# Fitting a nanobody to gamma-glutamylcyclotransferase

How do you grip a surface that is partly greasy and partly polar? On this gamma-glutamylcyclotransferase from Campylobacterota, the mostly helical site mixes proline, methionine and isoleucine with histidine, tyrosine and charged residues. A nanobody must cover the hydrocarbon without stranding polar groups away from water.

All structures and outcomes here are computed, not measured.

Target: MRKEYLFVYGTLKRDFNHPMHKILEKYALFAGEGFVYGKLYKISWYPGLKLSLHKKDKVYGEVYLLKNPKKVFEILDRYEECSKRFSVKEYKRVKIYISTPRIKLKGWIYKYIKKTSANLRINSGVF

Starting nanobody: QVQLQESGGGLVQPGGSLRLSCAASGTTFRGNTVGWYRQAPGKERELVASIIVGDFLYYAESVEGRFTISRDNVKNTLYLQMNSLKPEDTAMYYCRDYEHQSWGQGTQVTVSS

Here is the predicted structure of the unmutated complex.
């Protein structure tokens, strides 16, 4: 069985307490903390991530092993399309390398696809 | 400023029913993630039910099949219909609007024979 991983960096993290995290828990197992190379922005009450080639740019988050990837992506793709009102697509799901303490692994992330402003950057890379 | 006001709590016997309401001002429930939490004495506040953006519904396993969350977008009001109540449902019940990270004041539900 091919393992599929999801990296979450915003409102789906365990400690944010968003109800969608409860749905994530039904279909995924927490696999640890990690980071990706990127810049984190405050979009509103939720963040957005832009990928970066610069190793100094890190966004920290949580890695989940998907027990049912097809089901999870059906749910989360719809949630990410609708979660910000007005039916405006703000995120795209892409597969990237995620750095963990033990290994780098390939996993999925929802990157932000709309314009961002440098003054909205969360420099810590932690939401 | 967002304000949330819960009502409809009270004392009820096991097996009884209650309907909780949460009226909102300064925000709209339409299109938002909203939900009901409860907190029993000495315990952490736990999520009971939620309407999640994208029309997802969540129910805690302990209440599934007995509780129904709904909202009236015209009245800007969130509801929790609670049927087949048990003593373990005794708690202060809160509504929440996730977009503004806001809580209501709570309404007490006590299930006792």
């Amino acid at each position: 069985m091919r393992k599929e991983y999801l990296f979450v960096y915003g409102t789906l993290k365990r400690d944010f307490n968003h109800p969608m995290h409860k749905i994530l828990e039904k279909y995924a197992l927490f696999a640890g903390e990690g980071f990706v190379y990127g810049k984190l922005y405050k979009i509103s009450w939720y963040p957005g991530l832009k990928l970066s080639l610069h190793k100094k740019d890190k966004v920290y988050g949580e890695v989940y092993l998907l027990k049912n990837p097809k089901k999870v992506f059906e749910i989360l793709d719809r949630y990410e399309e609708c979660s910000k009102r007005f039916s405006v697509k703000e995120y795209k799901r892409v597969k990237i390398y995620i750095s963990t303490p033990r290994i780098k692994l390939k996993g999925w992330i929802y990157k932000y696809i709309k314009k961002t402003s440098a003054n909205l950057r969360i420099n810590s890379g932690v939401f | 400023q967002v304000q949330l006001q819960e009502s409809g709590g009270g004392l009820v016997q096991p097996g009884g029913s209650l309907r909780l309401s949460c009226a909102a001002s300064g925000t709209t429930f339409r299109g938002n993630t909203v939900g009901w939490y409860r907190q029993a004495p000495g315990k952490e506040r736990e999520l009971v039910a939620s309407i999640i953006v994208g029309d997802f519904l969540y129910y805690a396993e302990s209440v599934e099949g007995r509780f129904t969350i709904s909202r009236d977008n015209v009245k800007n009001t969130l509801y929790l219909q609670m049927n087949s109540l048990k003593p373990e449902d005794t708690a202060m019940y809160y509504c929440r609007d996730y977009e503004h990270q806001s809580w209501g004041q709570g309404t007490q539900v006590t299930v006792s024979s």

Numbering is sequential along each chain, with no antibody scheme, and every mutation is in the nanobody.

## G54A and F56L

Would this mutant be preferred over the starting design?

Result: No, predicted binding is about equal. In CDR2, F56 packs against target M20, I75, R78 and Y79, while leucine keeps only I75. A54 makes no lasting contact, but the nanobody's D55 gains a salt bridge to target R78, perhaps compensating. The starting design stays.

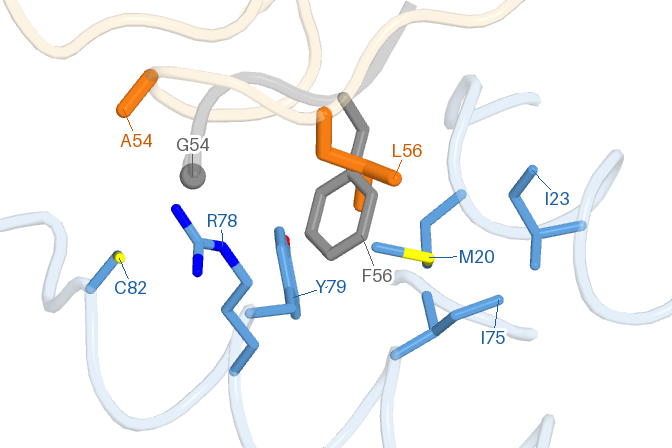
F56L and G54A near target I75 and R78, with old side chains gray, new ones orange and target residues blue. Throughout, dashed lines are the polar contacts of just the one model drawn; only those that persist from model to model count as bonds in the text.

## I52L

Does I52L improve affinity?

Result: No, predicted affinity is poorer. I52, in CDR2, rests on target P19, M20 and Y79, and the mutant has no reliable pose. Leucine is equally large but branches farther out, so shape probably matters here.

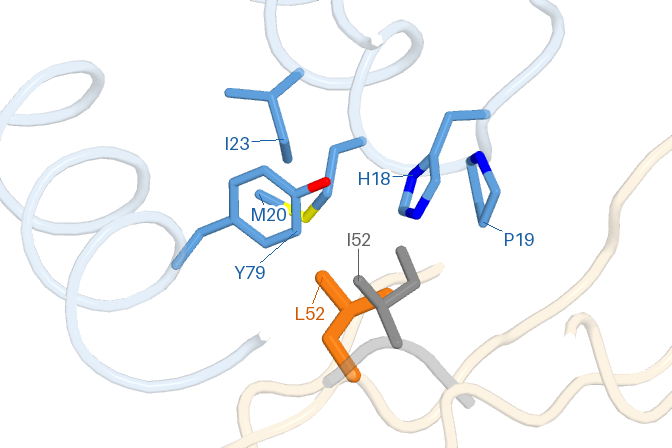
I52L beside target P19, M20 and Y79.

## G54F and Y58K

Does this pair give the target a stronger partner?

Result: No, a weaker one is predicted, with no convincing pose. Phenylalanine may crowd target R78 and C82, which G54 only grazes. Lysine replaces a ring lying against target K22 and I23, and could repel K22.

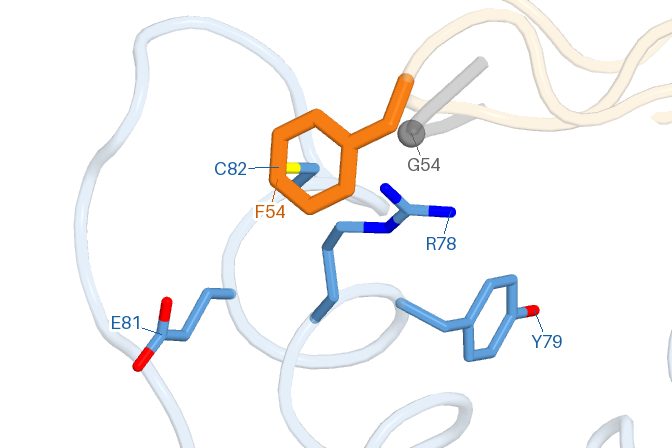
G54F near target R78 and C82, overlaid on the earlier pose.

## F56I

Is F56I worth pursuing?

Result: Yes, it is predicted to bind better. Isoleucine keeps target I75 and Y79, gives up M20 and R78, and adds I23. A compact, branched side chain may suit this greasy patch, even though framework Y37 loses its hydrogen bond to the target's N17 backbone. This becomes the best design so far.

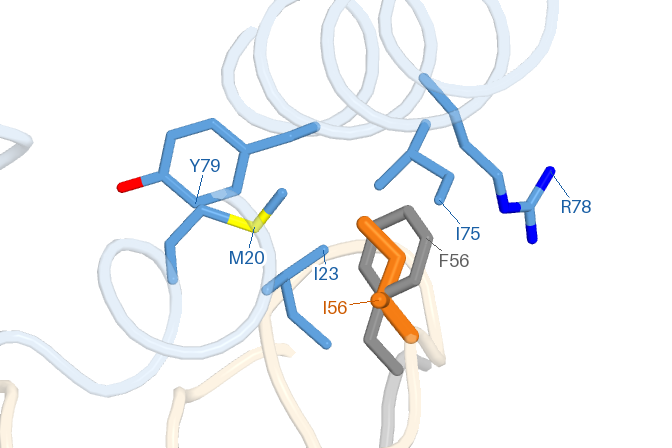
F56I among target I23, I75 and Y79.

## I56L and L57Y

Should this mutant keep, gain or lose binding?

Result: It is likely to lose binding, and its placement is uncertain. Leucine may fit target I23, I75 and Y79 less well than I56 does, or tyrosine may intrude where L57 just brushes target I23.

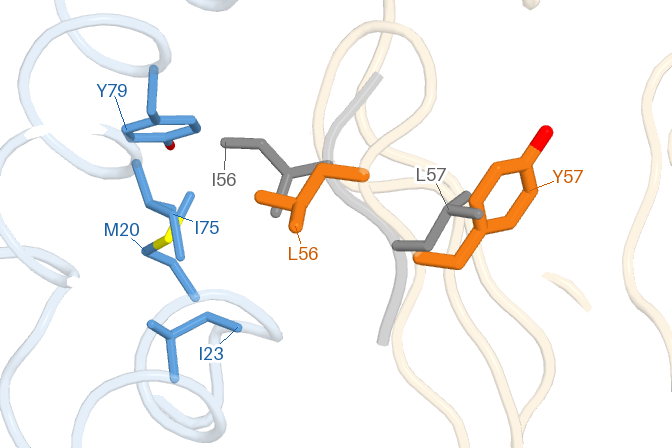
I56L and L57Y near target I23, I75 and Y79.

## F29S

What does F29S do to target engagement?

Result: Probably nothing. Neither side chain at this CDR1 position holds a steady contact with the target, and the mutation is not kept.

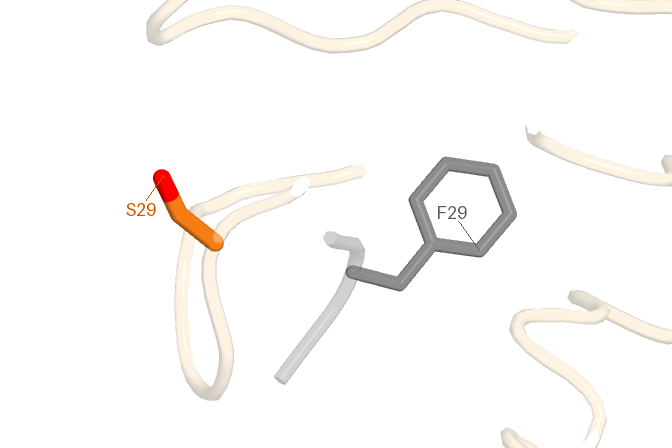
F29S, with the old nanobody overlaid on the new pose and no target residue close enough to draw.

## I56Y and E99Y

Would this mutant be preferred over the best design so far?

Result: No, it is predicted to bind far worse, with no dependable pose. Tyrosines replace both I56 on the greasy patch and CDR3's E99 against target W45. Either ring could be too bulky.

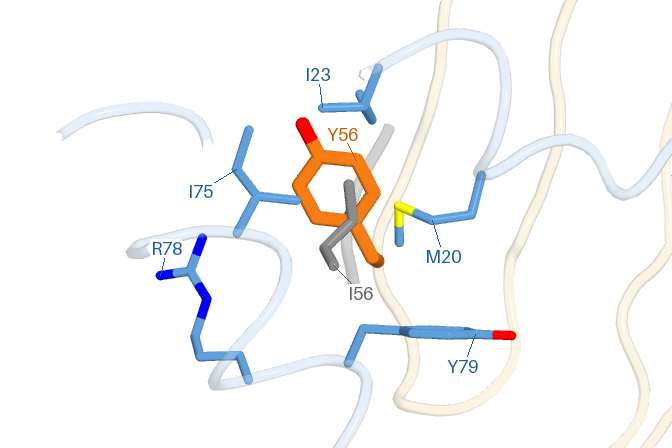
I56Y near target I23, I75 and Y79.

## I52V

Does I52V improve affinity?

Result: No, predicted affinity falls and the pose is unresolved. Valine keeps isoleucine's branching but is a carbon shorter, perhaps leaving a gap against target P19, M20 and Y79.

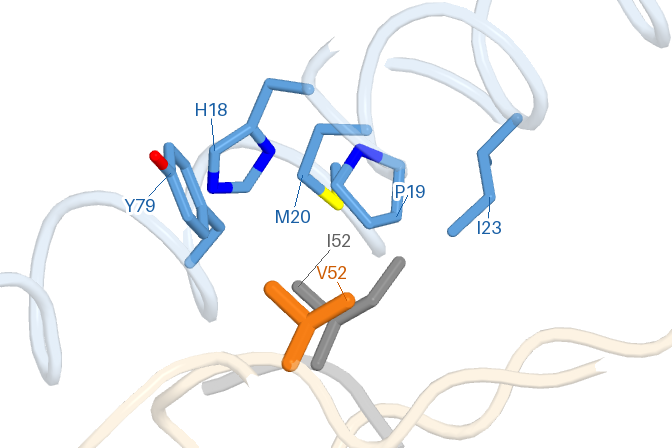
I52V facing target P19, M20 and Y79.

## I52M and Y98K

Do these mutations make a stronger partner?

Result: No, a far weaker one is predicted, without a clear pose. Both original residues cover target P19. Flexible methionine fits the pattern of poor substitutes for I52, but lysine in CDR3 may share the blame.

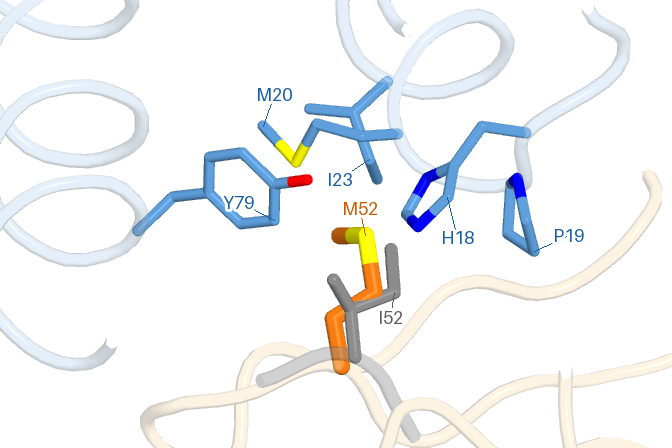
I52M near target P19 and M20, overlaid on the earlier pose.

## Y98D and E99D

Is this pair worth pursuing?

Result: Yes, predicted binding improves. D98 still touches target P19, while D99 keeps target W45 and adds a hydrogen bond to H18. The shorter acid may place its carboxylate better, though neither mutation is tested alone. The nanobody's I52 also gains target I23. Both mutations carry forward.

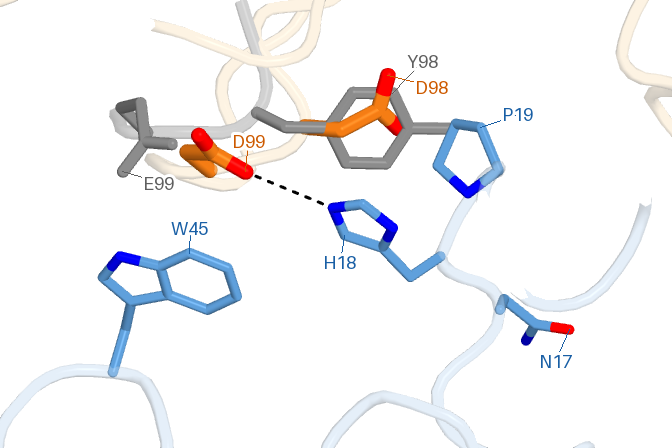
Y98D and E99D beside target H18, P19 and W45.

## I56F

Should I56F keep, gain or lose binding on this background?

Result: A large loss is likely, and no trustworthy pose emerges. I56 now nestles among target M20, I23, I75 and Y79, an arrangement that may leave little room for the original ring.

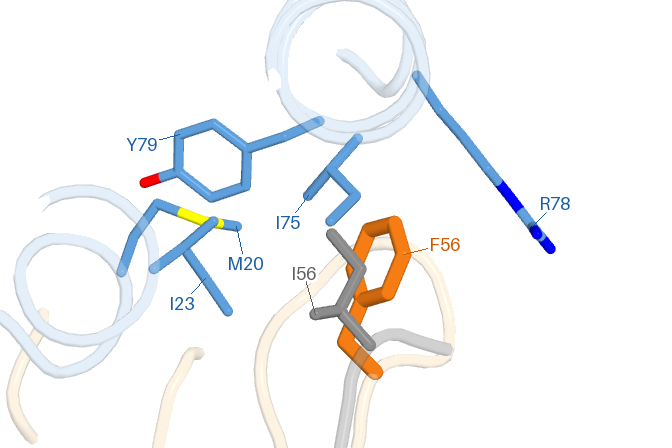
I56F among target M20, I23, I75 and Y79.

## R96L

What does R96L do to engagement?

Result: It probably weakens it greatly, leaving no settled pose. R96 only skims target N17, so contacts don't explain this. The arginine might instead support its own CDR3 loop.

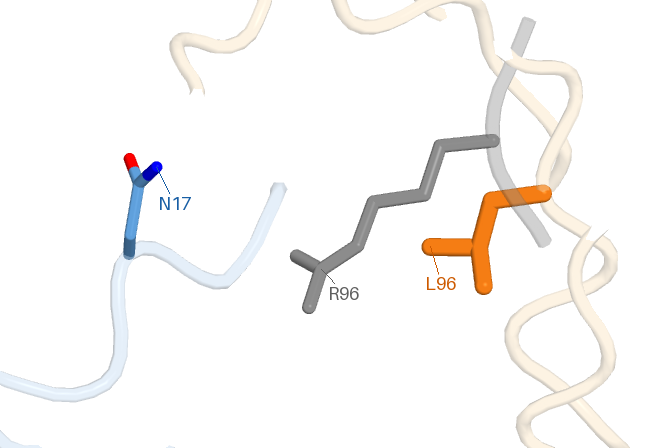
R96L near target N17.

## S50T

Would S50T be preferred over the best design so far?

Result: No, it is predicted to bind worse. Serine and threonine at this CDR2 position both touch target P19. The contacts offer no explanation, though the extra methyl may fit awkwardly.

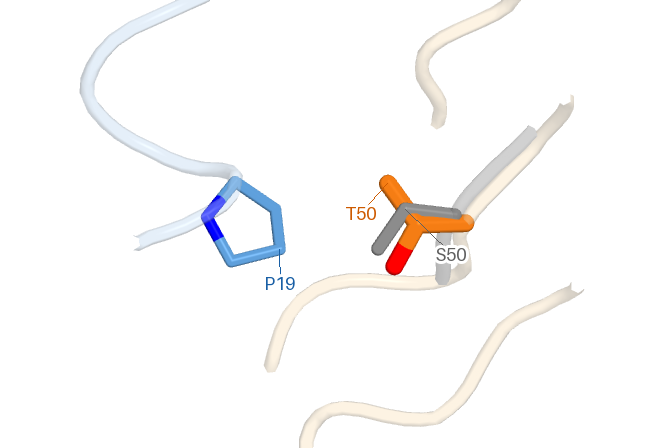
S50T next to target P19.

## S50R, I52R, I56F and Y58L

Does this set improve affinity?

Result: No, predicted affinity is far poorer, with no credible pose. Two arginines replace residues covering target P19, where burying charge is probably costly. I56F already fares badly alone, and Y58L removes a ring from target K22, I23 and K26.

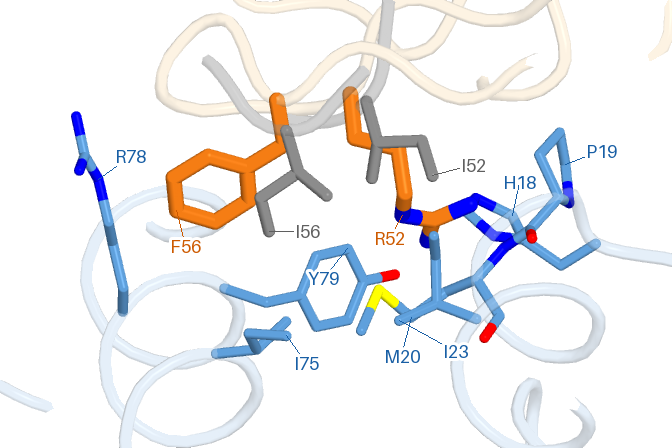
I52R and I56F near target P19, M20 and I75, overlaid on the earlier pose.

## T33V and I56F

Does this pair make a stronger partner?

Result: No, a roughly equivalent one is predicted. In CDR1, V33 keeps threonine's contacts with target H18 and P19 and adds M20 and Y79. The pose shifts, with F56 meeting target I23, K26, Y27 and I75. Since I56F alone is far worse, T33V appears to compensate, perhaps by swapping a hydroxyl for a better-packing methyl. The pair is not kept.

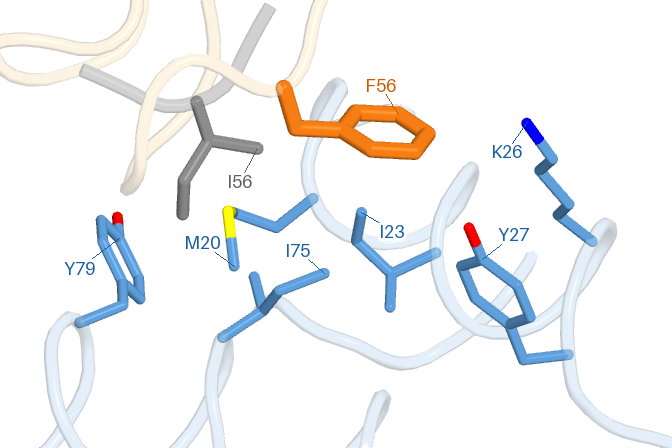
I56F near target I23, K26, Y27 and I75.

## T33V and Q101R

Is this mutant worth pursuing?

Result: No, predicted binding is worse. V33 adds target Y79, and CDR3's R101 lies against target F16, which glutamine hardly reaches. D99 gains hydrogen bonds, but CDR2 loses I52's contact with target Y79, V53's with C82 and G54's backbone bond to R78. Those losses may outweigh the gains.

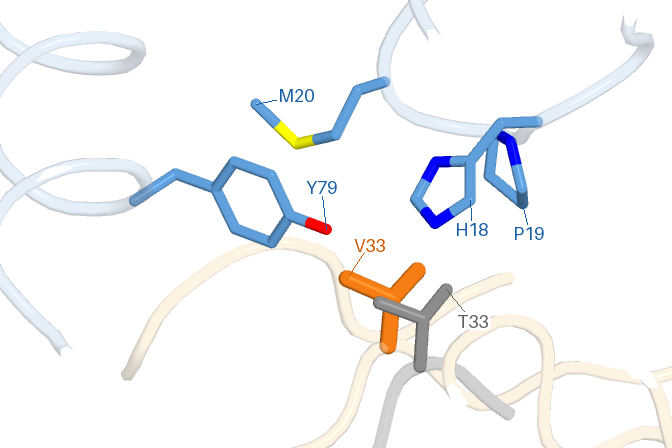
T33V beside target H18, P19 and Y79.

## R30L, N32P, T33V and Q101R

Should this combination keep, gain or lose binding?

Result: It is likely to gain. The pose shifts: P32 reaches target C82, V33 covers H18, P19, M20 and Y79, and R101 meets W45. D99 adds hydrogen bonds to target Y79 and, through the backbone, W45, while CDR2 gives up some packing.

Only R30L and N32P separate this from the previous mutant, so one or both make the difference. Position 30 has no steady contact before or after, which makes proline, perhaps stiffening CDR1, the likelier cause. All four carry forward.

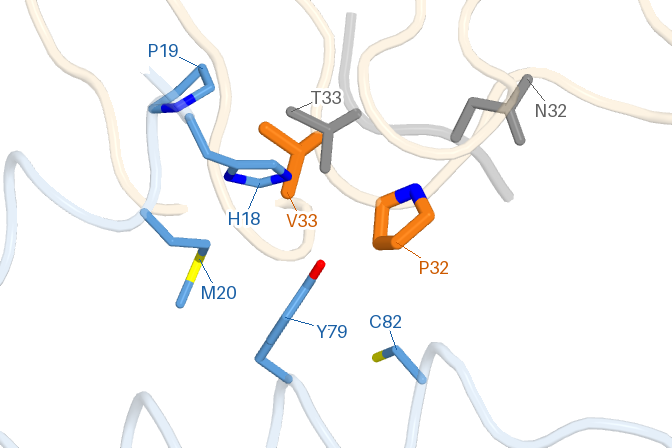
T33V and N32P near target P19, Y79 and C82.

## P32D and I56G

What do these mutations do to engagement?

Result: They probably weaken it greatly, and the pose becomes uncertain. Aspartate puts charge where proline meets target C82, and glycine removes the side chain touching target I75. Both could also loosen their loops.

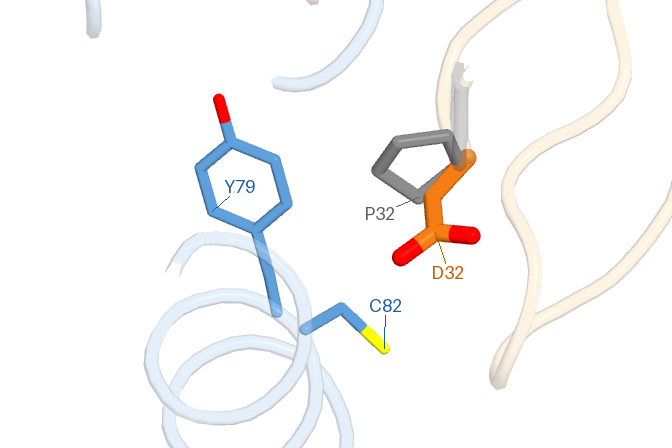
P32D near target Y79 and C82, overlaid on the earlier pose.

## V33M and D99F

Would this mutant be preferred over the best design so far?

Result: No, it is predicted to bind far worse, with no firm pose. Methionine may overfill V33's space against target H18, P19, M20 and Y79. Phenylalanine cannot make D99's side-chain hydrogen bonds to target H18 and Y79.

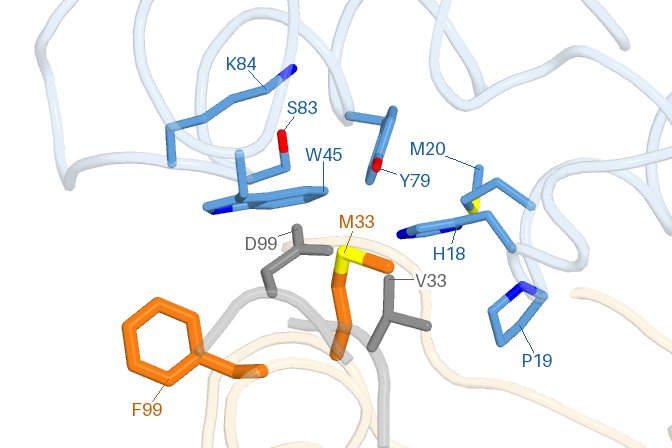
V33M and D99F near target H18, W45 and Y79.

## What the target wants

The best design overall carries R30L, N32P, T33V, F56I, Y98D, E99D and Q101R. It is predicted to bind far better than the start, with moderate confidence in the modelled interface.

Final nanobody: QVQLQESGGGLVQPGGSLRLSCAASGTTFLGPVVGWYRQAPGKERELVASIIVGDILYYAESVEGRFTISRDNVKNTLYLQMNSLKPEDTAMYYCRDDDHRSWGQGTQVTVSS

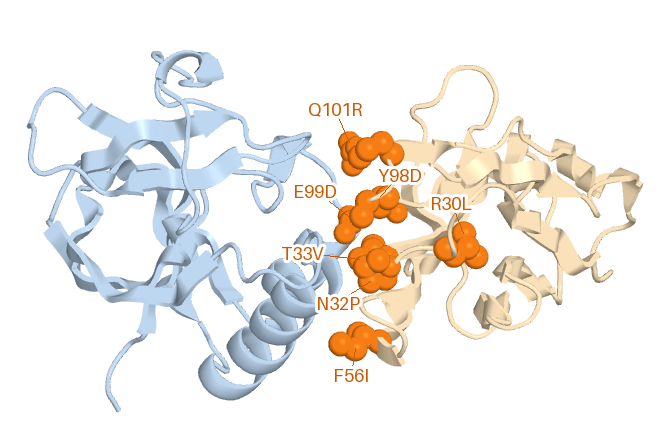
The final complex, with the target pale blue, the nanobody pale orange and mutated side chains as orange spheres.

The predictions favor compact, branched hydrophobic residues at the center: I52 and V33 over target P19 and M20, and I56 against target I75. Isoleucine at 52 beats both leucine and valine, while valine at 33 helps only in some combinations.

Around that center, the favored design pairs D99 with target H18, Y79 and W45, and D55 with target R78. P32 meets target C82, Y58 lies against target K22, and R101 rests on target W45, though their separate contributions are untested.

The predictions argue against enlarging S50 or swapping R96 for leucine, despite its slight contact. Mutants with an aromatic ring at 99 or positive charge near target P19 also fare badly, although each carries other mutations. A ring at 56 is risky, and how well it is tolerated depends on the rest of the nanobody.